Student: The target is a ribbon-helix-helix domain-containing protein from Brucella.

Target sequence: MSTSARLRKHSVSIRGHATSYTLEDPFFKIIEEIAAARNMTVAALVAEIDSRRERTINLSSALRLHVLDWLKSKLPESNSCPPVKRGPLYRHTVRAAPPAKLAVAPGF

Starting minibinder: SEEIIKEYSIIFAISLYDPKVAREFEKFFKKYLSMLSKKNVKLFLRKFKEHVKELEKDGFKLDKKMKKEALKMIKELIKKN

Computed backbone of the complex, before any changes:
Amino acid sequence: MSTSARLRKHSVSIRGHATSYTLEDPFFKIIEEIAAARNMTVAALVAEIDSRRERTINLSSALRLHVLDWLKSKLPESNSCPPVKRGPLYRHTVRAAPPAKLAVAPGF
Amino acid sequence: SEEIIKEYSIIFAISLYDPKVAREFEKFFKKYLSMLSKKNVKLFLRKFKEHVKELEKDGFKLDKKMKKEALKMIKELIKKN
């Protein structure tokens, strides 16, 4: 079985209640990166997400959507509106200031 | 880098199991891929297709509509130059 998409069950205690979730290894790796970046344990991050999730979304899906939010934060802002640069008389620098964390950027 | 493209392509492929998740990931990847060179979008497409086939072989039930939409979106970005 390939390890690249392996689905694993994880257990966590949230406010004294044992709960579990399933995540594929690539998603869990990013959850670990997020927790490390925020100086918190994976368990604490999962509990935070669980406490804030919409009731119609199970914990595993909420975690996957949180990974998506993390990926969005790495995407450079390339004038998400087609900018026309704010109209015909845009006097500020034409140089966009993309987020420093462009994942595909020449910065690799 | 190729490692980032591999990682992102598998994330997108896995998202296809749930249409609600897949729709949000499709919006993100449309923007992300539009920032890549044509060469890198082609690499992404190749890896994405490999991951989808591997997931289906392993028994993952990917949403057929979302898979079709994802492939169409990536291929259209390649054609735009």

Tutor: All the structures and binding outcomes here are computed predictions, not measurements.

Student: The binder's Glu7 sits near the like-charged target Glu33, and its Ile14 rests against target Ala5, Glu24, Pro26 and Phe27. Is E7F with I14R predicted to bind more tightly than the start?

Tutor: No, less tightly, and no reliable pose emerges. Arginine may suit that largely nonpolar patch poorly, but either change could be responsible.

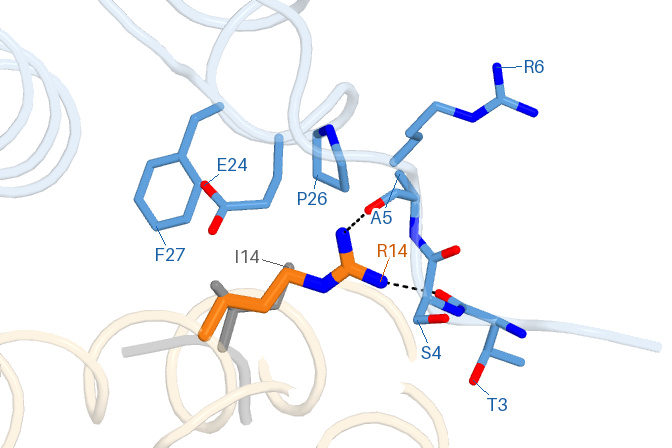
I14R, with the old side chain gray, the new one orange, and target residues including Pro26 and Phe27 blue. Each close-up shows one of several predicted models, with close polar atoms joined by dashes; the text follows the consensus of the predictions, so the two can differ.

Student: Binder Ile11 touches target Pro26, Phe27 and Ile30, while binder Leu36 has no steady contact. Is predicted binding worse or better with I11N and L36E?

Tutor: Worse, with the pose uncertain. A polar amide against those hydrophobic residues is a plausible cause.

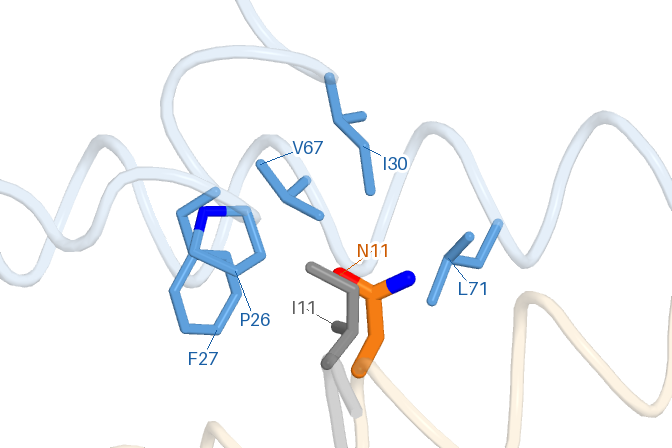
I11N beside target Pro26, Phe27 and Ile30.

Student: Binder Tyr8 leans on target Leu71, and binder Asp58 grazes target Ser2. True or false: Y8M with D58V is predicted to bind less tightly.

Tutor: True. The binder cannot be placed confidently, so contacts offer no explanation.

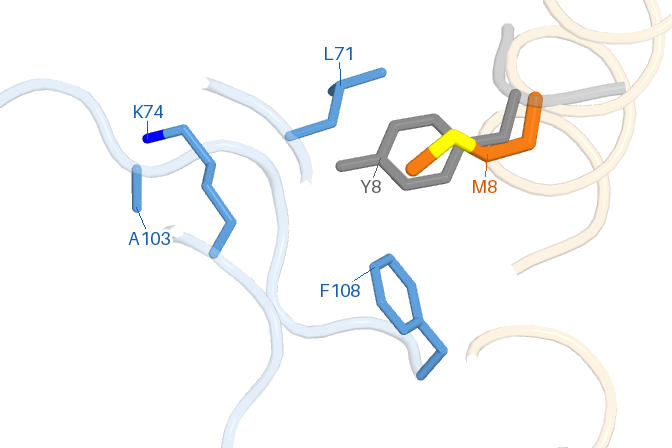
Y8M near target Leu71 and Lys74.

Student: Phe28, in the binder's second helix, meets target Leu68, Leu71, Lys72 and Leu75. Does F28R tighten predicted binding?

Tutor: No, it weakens it and leaves no dependable pose. A positive charge probably fits badly among leucines and beside a lysine. The start remains the incumbent.

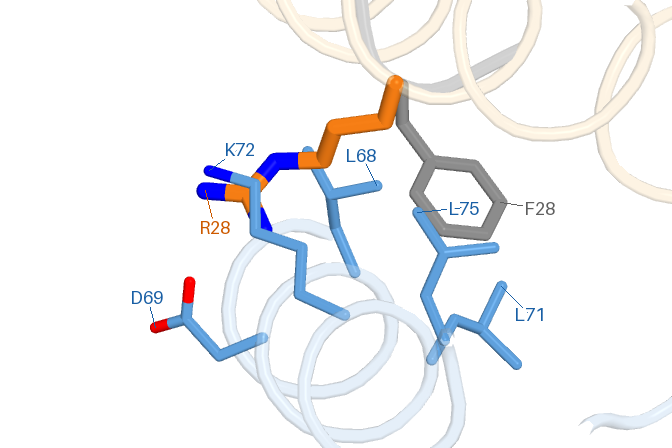
F28R laid onto the earlier design's pose, beside target Leu68, Leu71, Lys72 and Leu75.

Student: Is modelled binding worse or better with I11L, where the binder's first helix meets target Pro26, Phe27 and Ile30?

Tutor: Far better, and this becomes the incumbent. Leucine touches the same residues, so the gain may come from shape: it branches farther from the backbone and generally suits helices better than isoleucine.

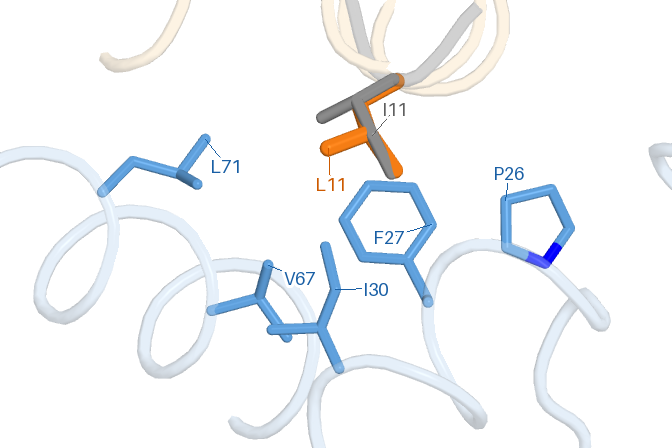
I11L beside target Pro26, Phe27 and Ile30.

Student: In this incumbent, neither Tyr17 nor Leu77 steadily touches the target. True or false: Y17Q with L77A is expected to bind less tightly.

Tutor: False; predicted binding is far tighter, and both changes carry forward. Binder Gln17 hydrogen-bonds to target Glu24, while binder Ala77 finds no partner. The bond is the likelier cause, though this pair doesn't isolate it.

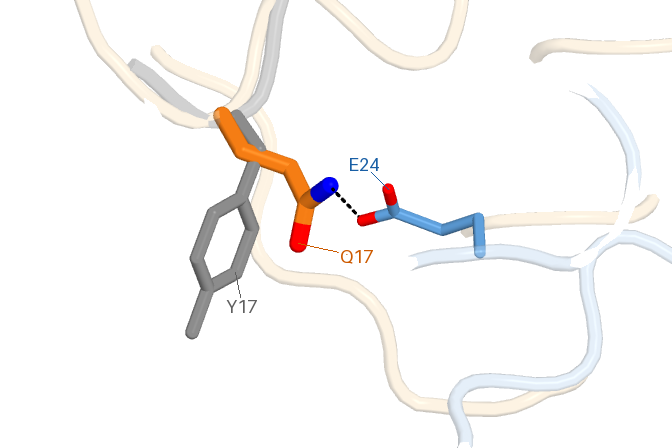
Y17Q beside target Glu24.

Student: Binder Met35 lies against target Leu75 and Glu77; binder Lys80 has no lasting contact. Is M35R with K80N predicted to bind more tightly?

Tutor: No, about as tightly, so the incumbent stays. Binder Arg35 only brushes target Leu75 and Pro76, and binder Lys31 loses its contact with that leucine, suggesting this edge contributes little.

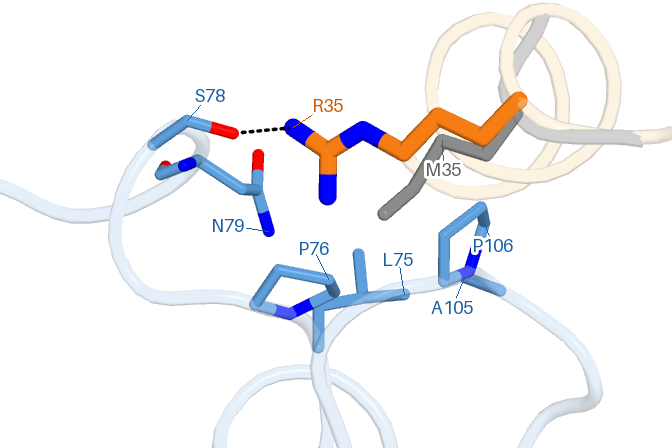
M35R near target Leu75 and Pro76, with the old binder laid onto the new pose.

Student: Binder Phe25 nestles against target Phe27, Arg64 and Leu68, and binder Leu55 skims target Ala5. Is computed binding worse or better with F25W and L55M?

Tutor: Far worse. Binder Trp25 reaches target Phe27, Val67, Leu68 and Leu71 and hydrogen-bonds to the Arg64 backbone. Binder Met55 settles on target Ala5, while binder Lys31 loses target Leu75. The larger ring may crowd the site despite its added contacts, but the changes aren't separated.

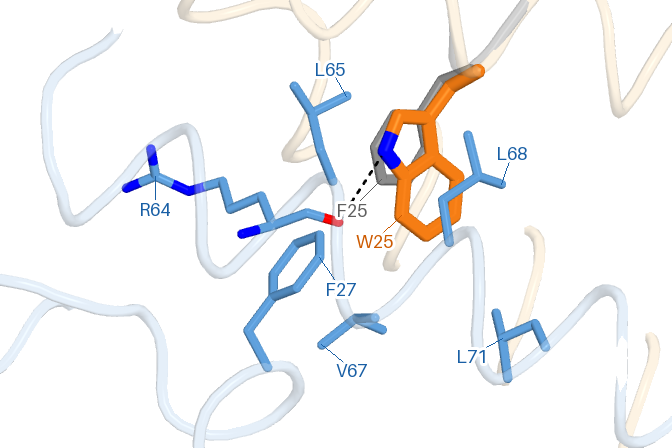
F25W among target Phe27, Arg64, Val67, Leu68 and Leu71.

Student: Asp18, in a binder loop, hydrogen-bonds to target Ser61; binder Glu26 has no regular partner. True or false: D18E with E26I weakens predicted binding.

Tutor: False; it strengthens it, and both join the incumbent. Glu18 keeps the bond and Ile26 gains no steady contact, so contacts don't explain the gain. Glutamate's longer reach might ease the bond's geometry.

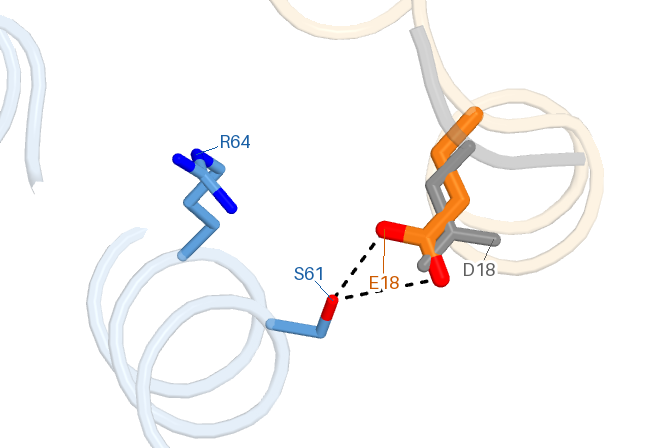
D18E near target Ser61 and Arg64.

Student: Binder Ile10 touches target Pro26, and binder Tyr32 just reaches target Leu75. Is I10M with Y32F expected to bind more tightly?

Tutor: No, about as tightly, and neither is kept. Met10 adds target Ala5 and Phe32 sits more firmly on Leu75, apparently to little effect.

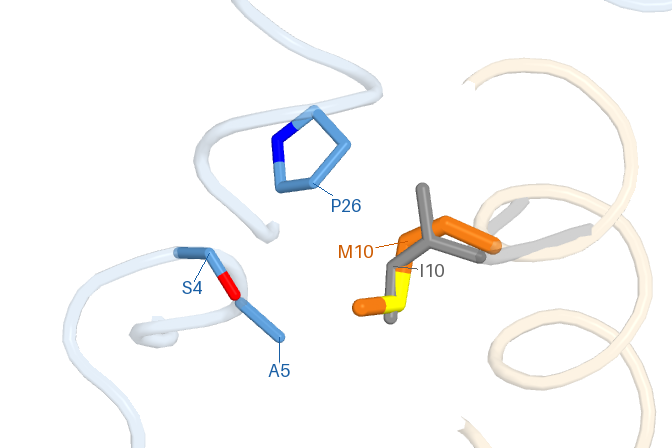
I10M near target Ser4, Ala5 and Pro26.

Student: Binder Gln17 bonds to target Glu24, and binder Phe28 covers target Leu68, Leu71, Lys72 and Leu75. Is predicted binding worse or better with Q17Y and F28W?

Tutor: Worse. Trp28 keeps the same neighbours, but Tyr17 merely grazes Glu24, which points tentatively to the lost hydrogen bond.

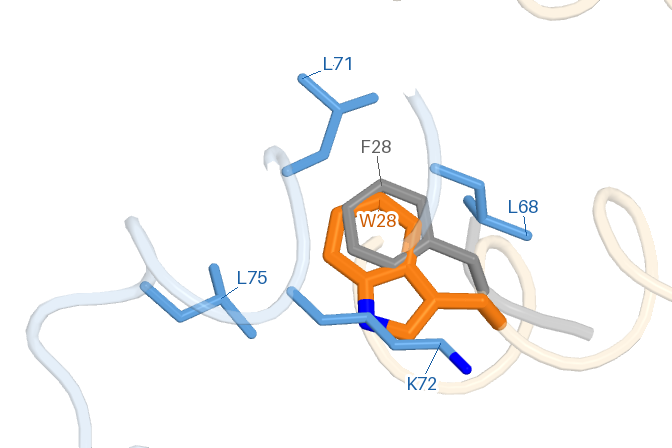
F28W against target Leu68, Leu71, Lys72 and Leu75.

Student: Binder Asn40 and Met66 make no steady target contact. True or false: N40D with M66E is predicted to bind less tightly.

Tutor: False; modelled binding is roughly equal, and the incumbent stands. Neither new residue engages the target. Binder Glu18 loses its bond to target Ser61, so that bond may be dispensable.

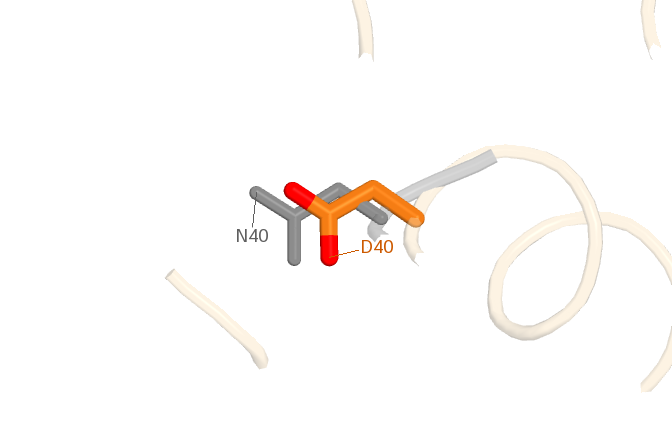
N40D, with no target residue close enough to draw.

Student: Binder Met35 now rests on target Leu75 and Pro76, and binder Asp58 on target Ser2. Do M35Y and D58Y tighten predicted binding?

Tutor: No, it stays about level, and neither is kept. Tyr35 adds a hydrogen bond to target Glu77, and Tyr58 adds target Thr3. These outlying segments may be too flexible to reward extra contacts.

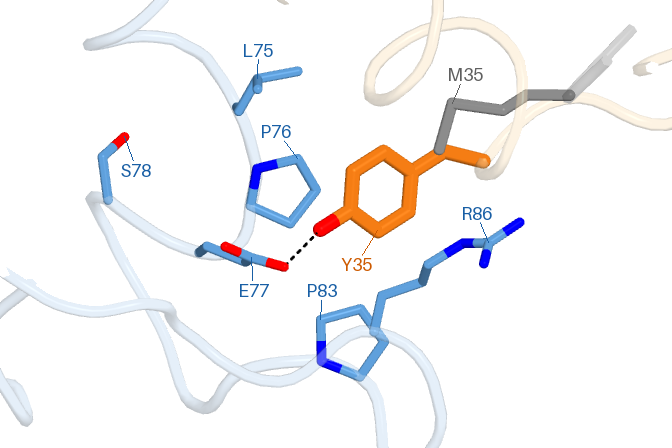
M35Y near target Leu75, Pro76 and Glu77.

Student: Is computed binding worse or better with Y8P and M35T, replacing the ring on target Leu71 and the methionine on target Leu75 and Pro76?

Tutor: Neither; it is about unchanged, so the incumbent stays. The pose shifts, putting Pro8 on target Leu75 and Thr35 on target Glu77. Binder Ile4 and Ile5 meet target Ile30 and Trp70 respectively. The binder's Ser1 backbone bonds to target Glu33, which binder Glu7 no longer approaches. These gains may offset proline's usual cost to a helix.

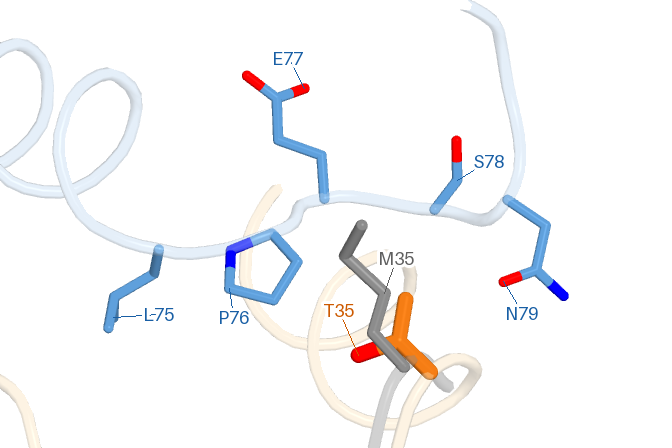
M35T near target Leu75, Pro76 and Glu77.

Student: Binder Tyr8 touches target Leu71, and binder Leu11 touches target Pro26, Phe27 and Ile30. True or false: Y8G with L11D is predicted to bind less tightly.

Tutor: True, by a wide margin. Gly8 has no steady contact, Asp11 keeps only Phe27, and binder Phe28 loses Leu71. Lost hydrophobic packing and a charge in that patch probably outweigh a new bond from binder Lys20 to the target's Thr56 backbone.

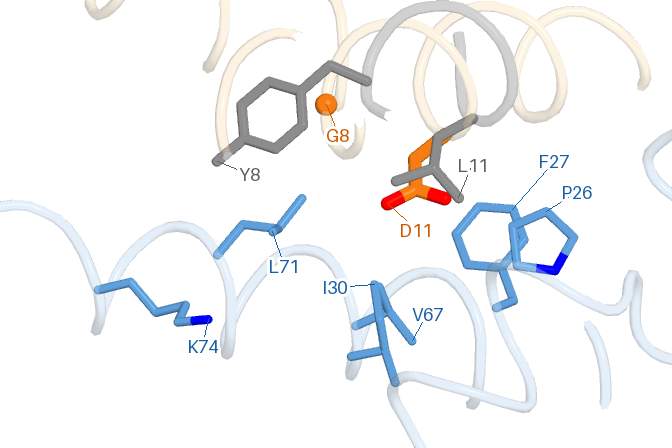
L11D and Y8G near target Pro26, Phe27, Ile30 and Leu71.

Student: Does Q17Y alone, replacing the glutamine bonded to target Glu24, tighten predicted binding?

Tutor: No, it weakens it. Tyrosine holds no steady contact, which supports a role for glutamine's hydrogen bond. This change could also account for the earlier loss alongside F28W.

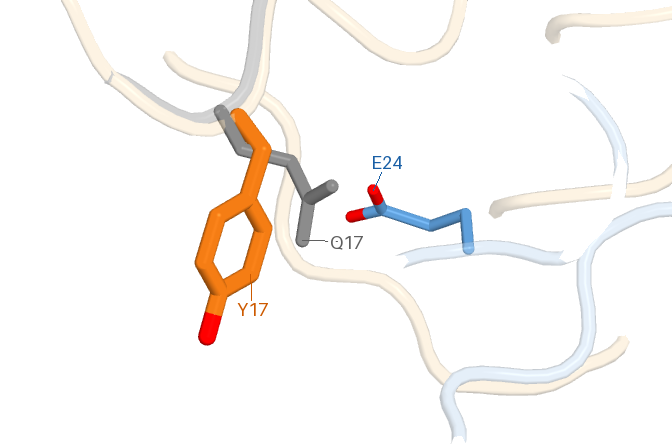
Q17Y beside target Glu24.

Student: Binder Ile14 meets target Ala5, Glu24, Pro26 and Phe27, and binder Asp58 meets target Ser2. Is modelled binding worse or better with I14L and D58K?

Tutor: Neither; it is about the same, so both are dropped. Leu14 keeps those partners, and Lys58 brushes target Thr3 and Ala5. Either branched hydrophobic residue seems to serve at 14.

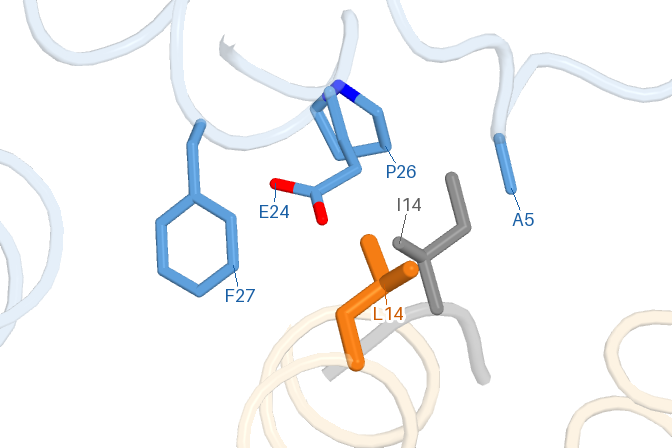
I14L against target Ala5, Glu24, Pro26 and Phe27.

Student: Which design ranks best overall?

Tutor: The one carrying I11L, Y17Q, D18E, E26I and L77A, predicted to bind far better than the start: SEEIIKEYSILFAISLQEPKVAREFIKFFKKYLSMLSKKNVKLFLRKFKEHVKELEKDGFKLDKKMKKEALKMIKEAIKKN

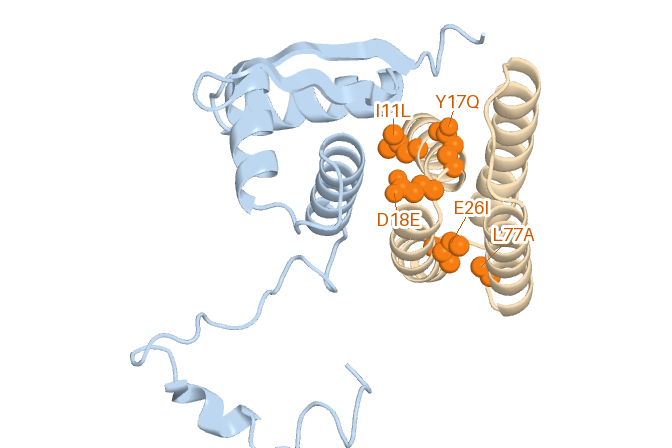
The final complex, with the target pale blue, the binder pale orange and side chains that differ from the start as orange spheres.

Student: What does this target want from a binder?

Tutor: The predictions favor a well-fitted hydrophobic face against target Pro26, Phe27, Ile30, Leu68 and Leu71. On the binder, that means leucine at 11, isoleucine or leucine at 14, and phenylalanine at 25 and 28. Beside that face they favor glutamine at 17, bonding to target Glu24. They also favor binder Glu18 with Ile26, though only the pair is compared.

They disfavor arginine at 28 and tyrosine at 17. Paired changes also caution against polar or charged residues at 11 and 14, and tryptophan at 25. Extra contacts from binder positions 10, 32, 35 and 58 bring no clear predicted gain.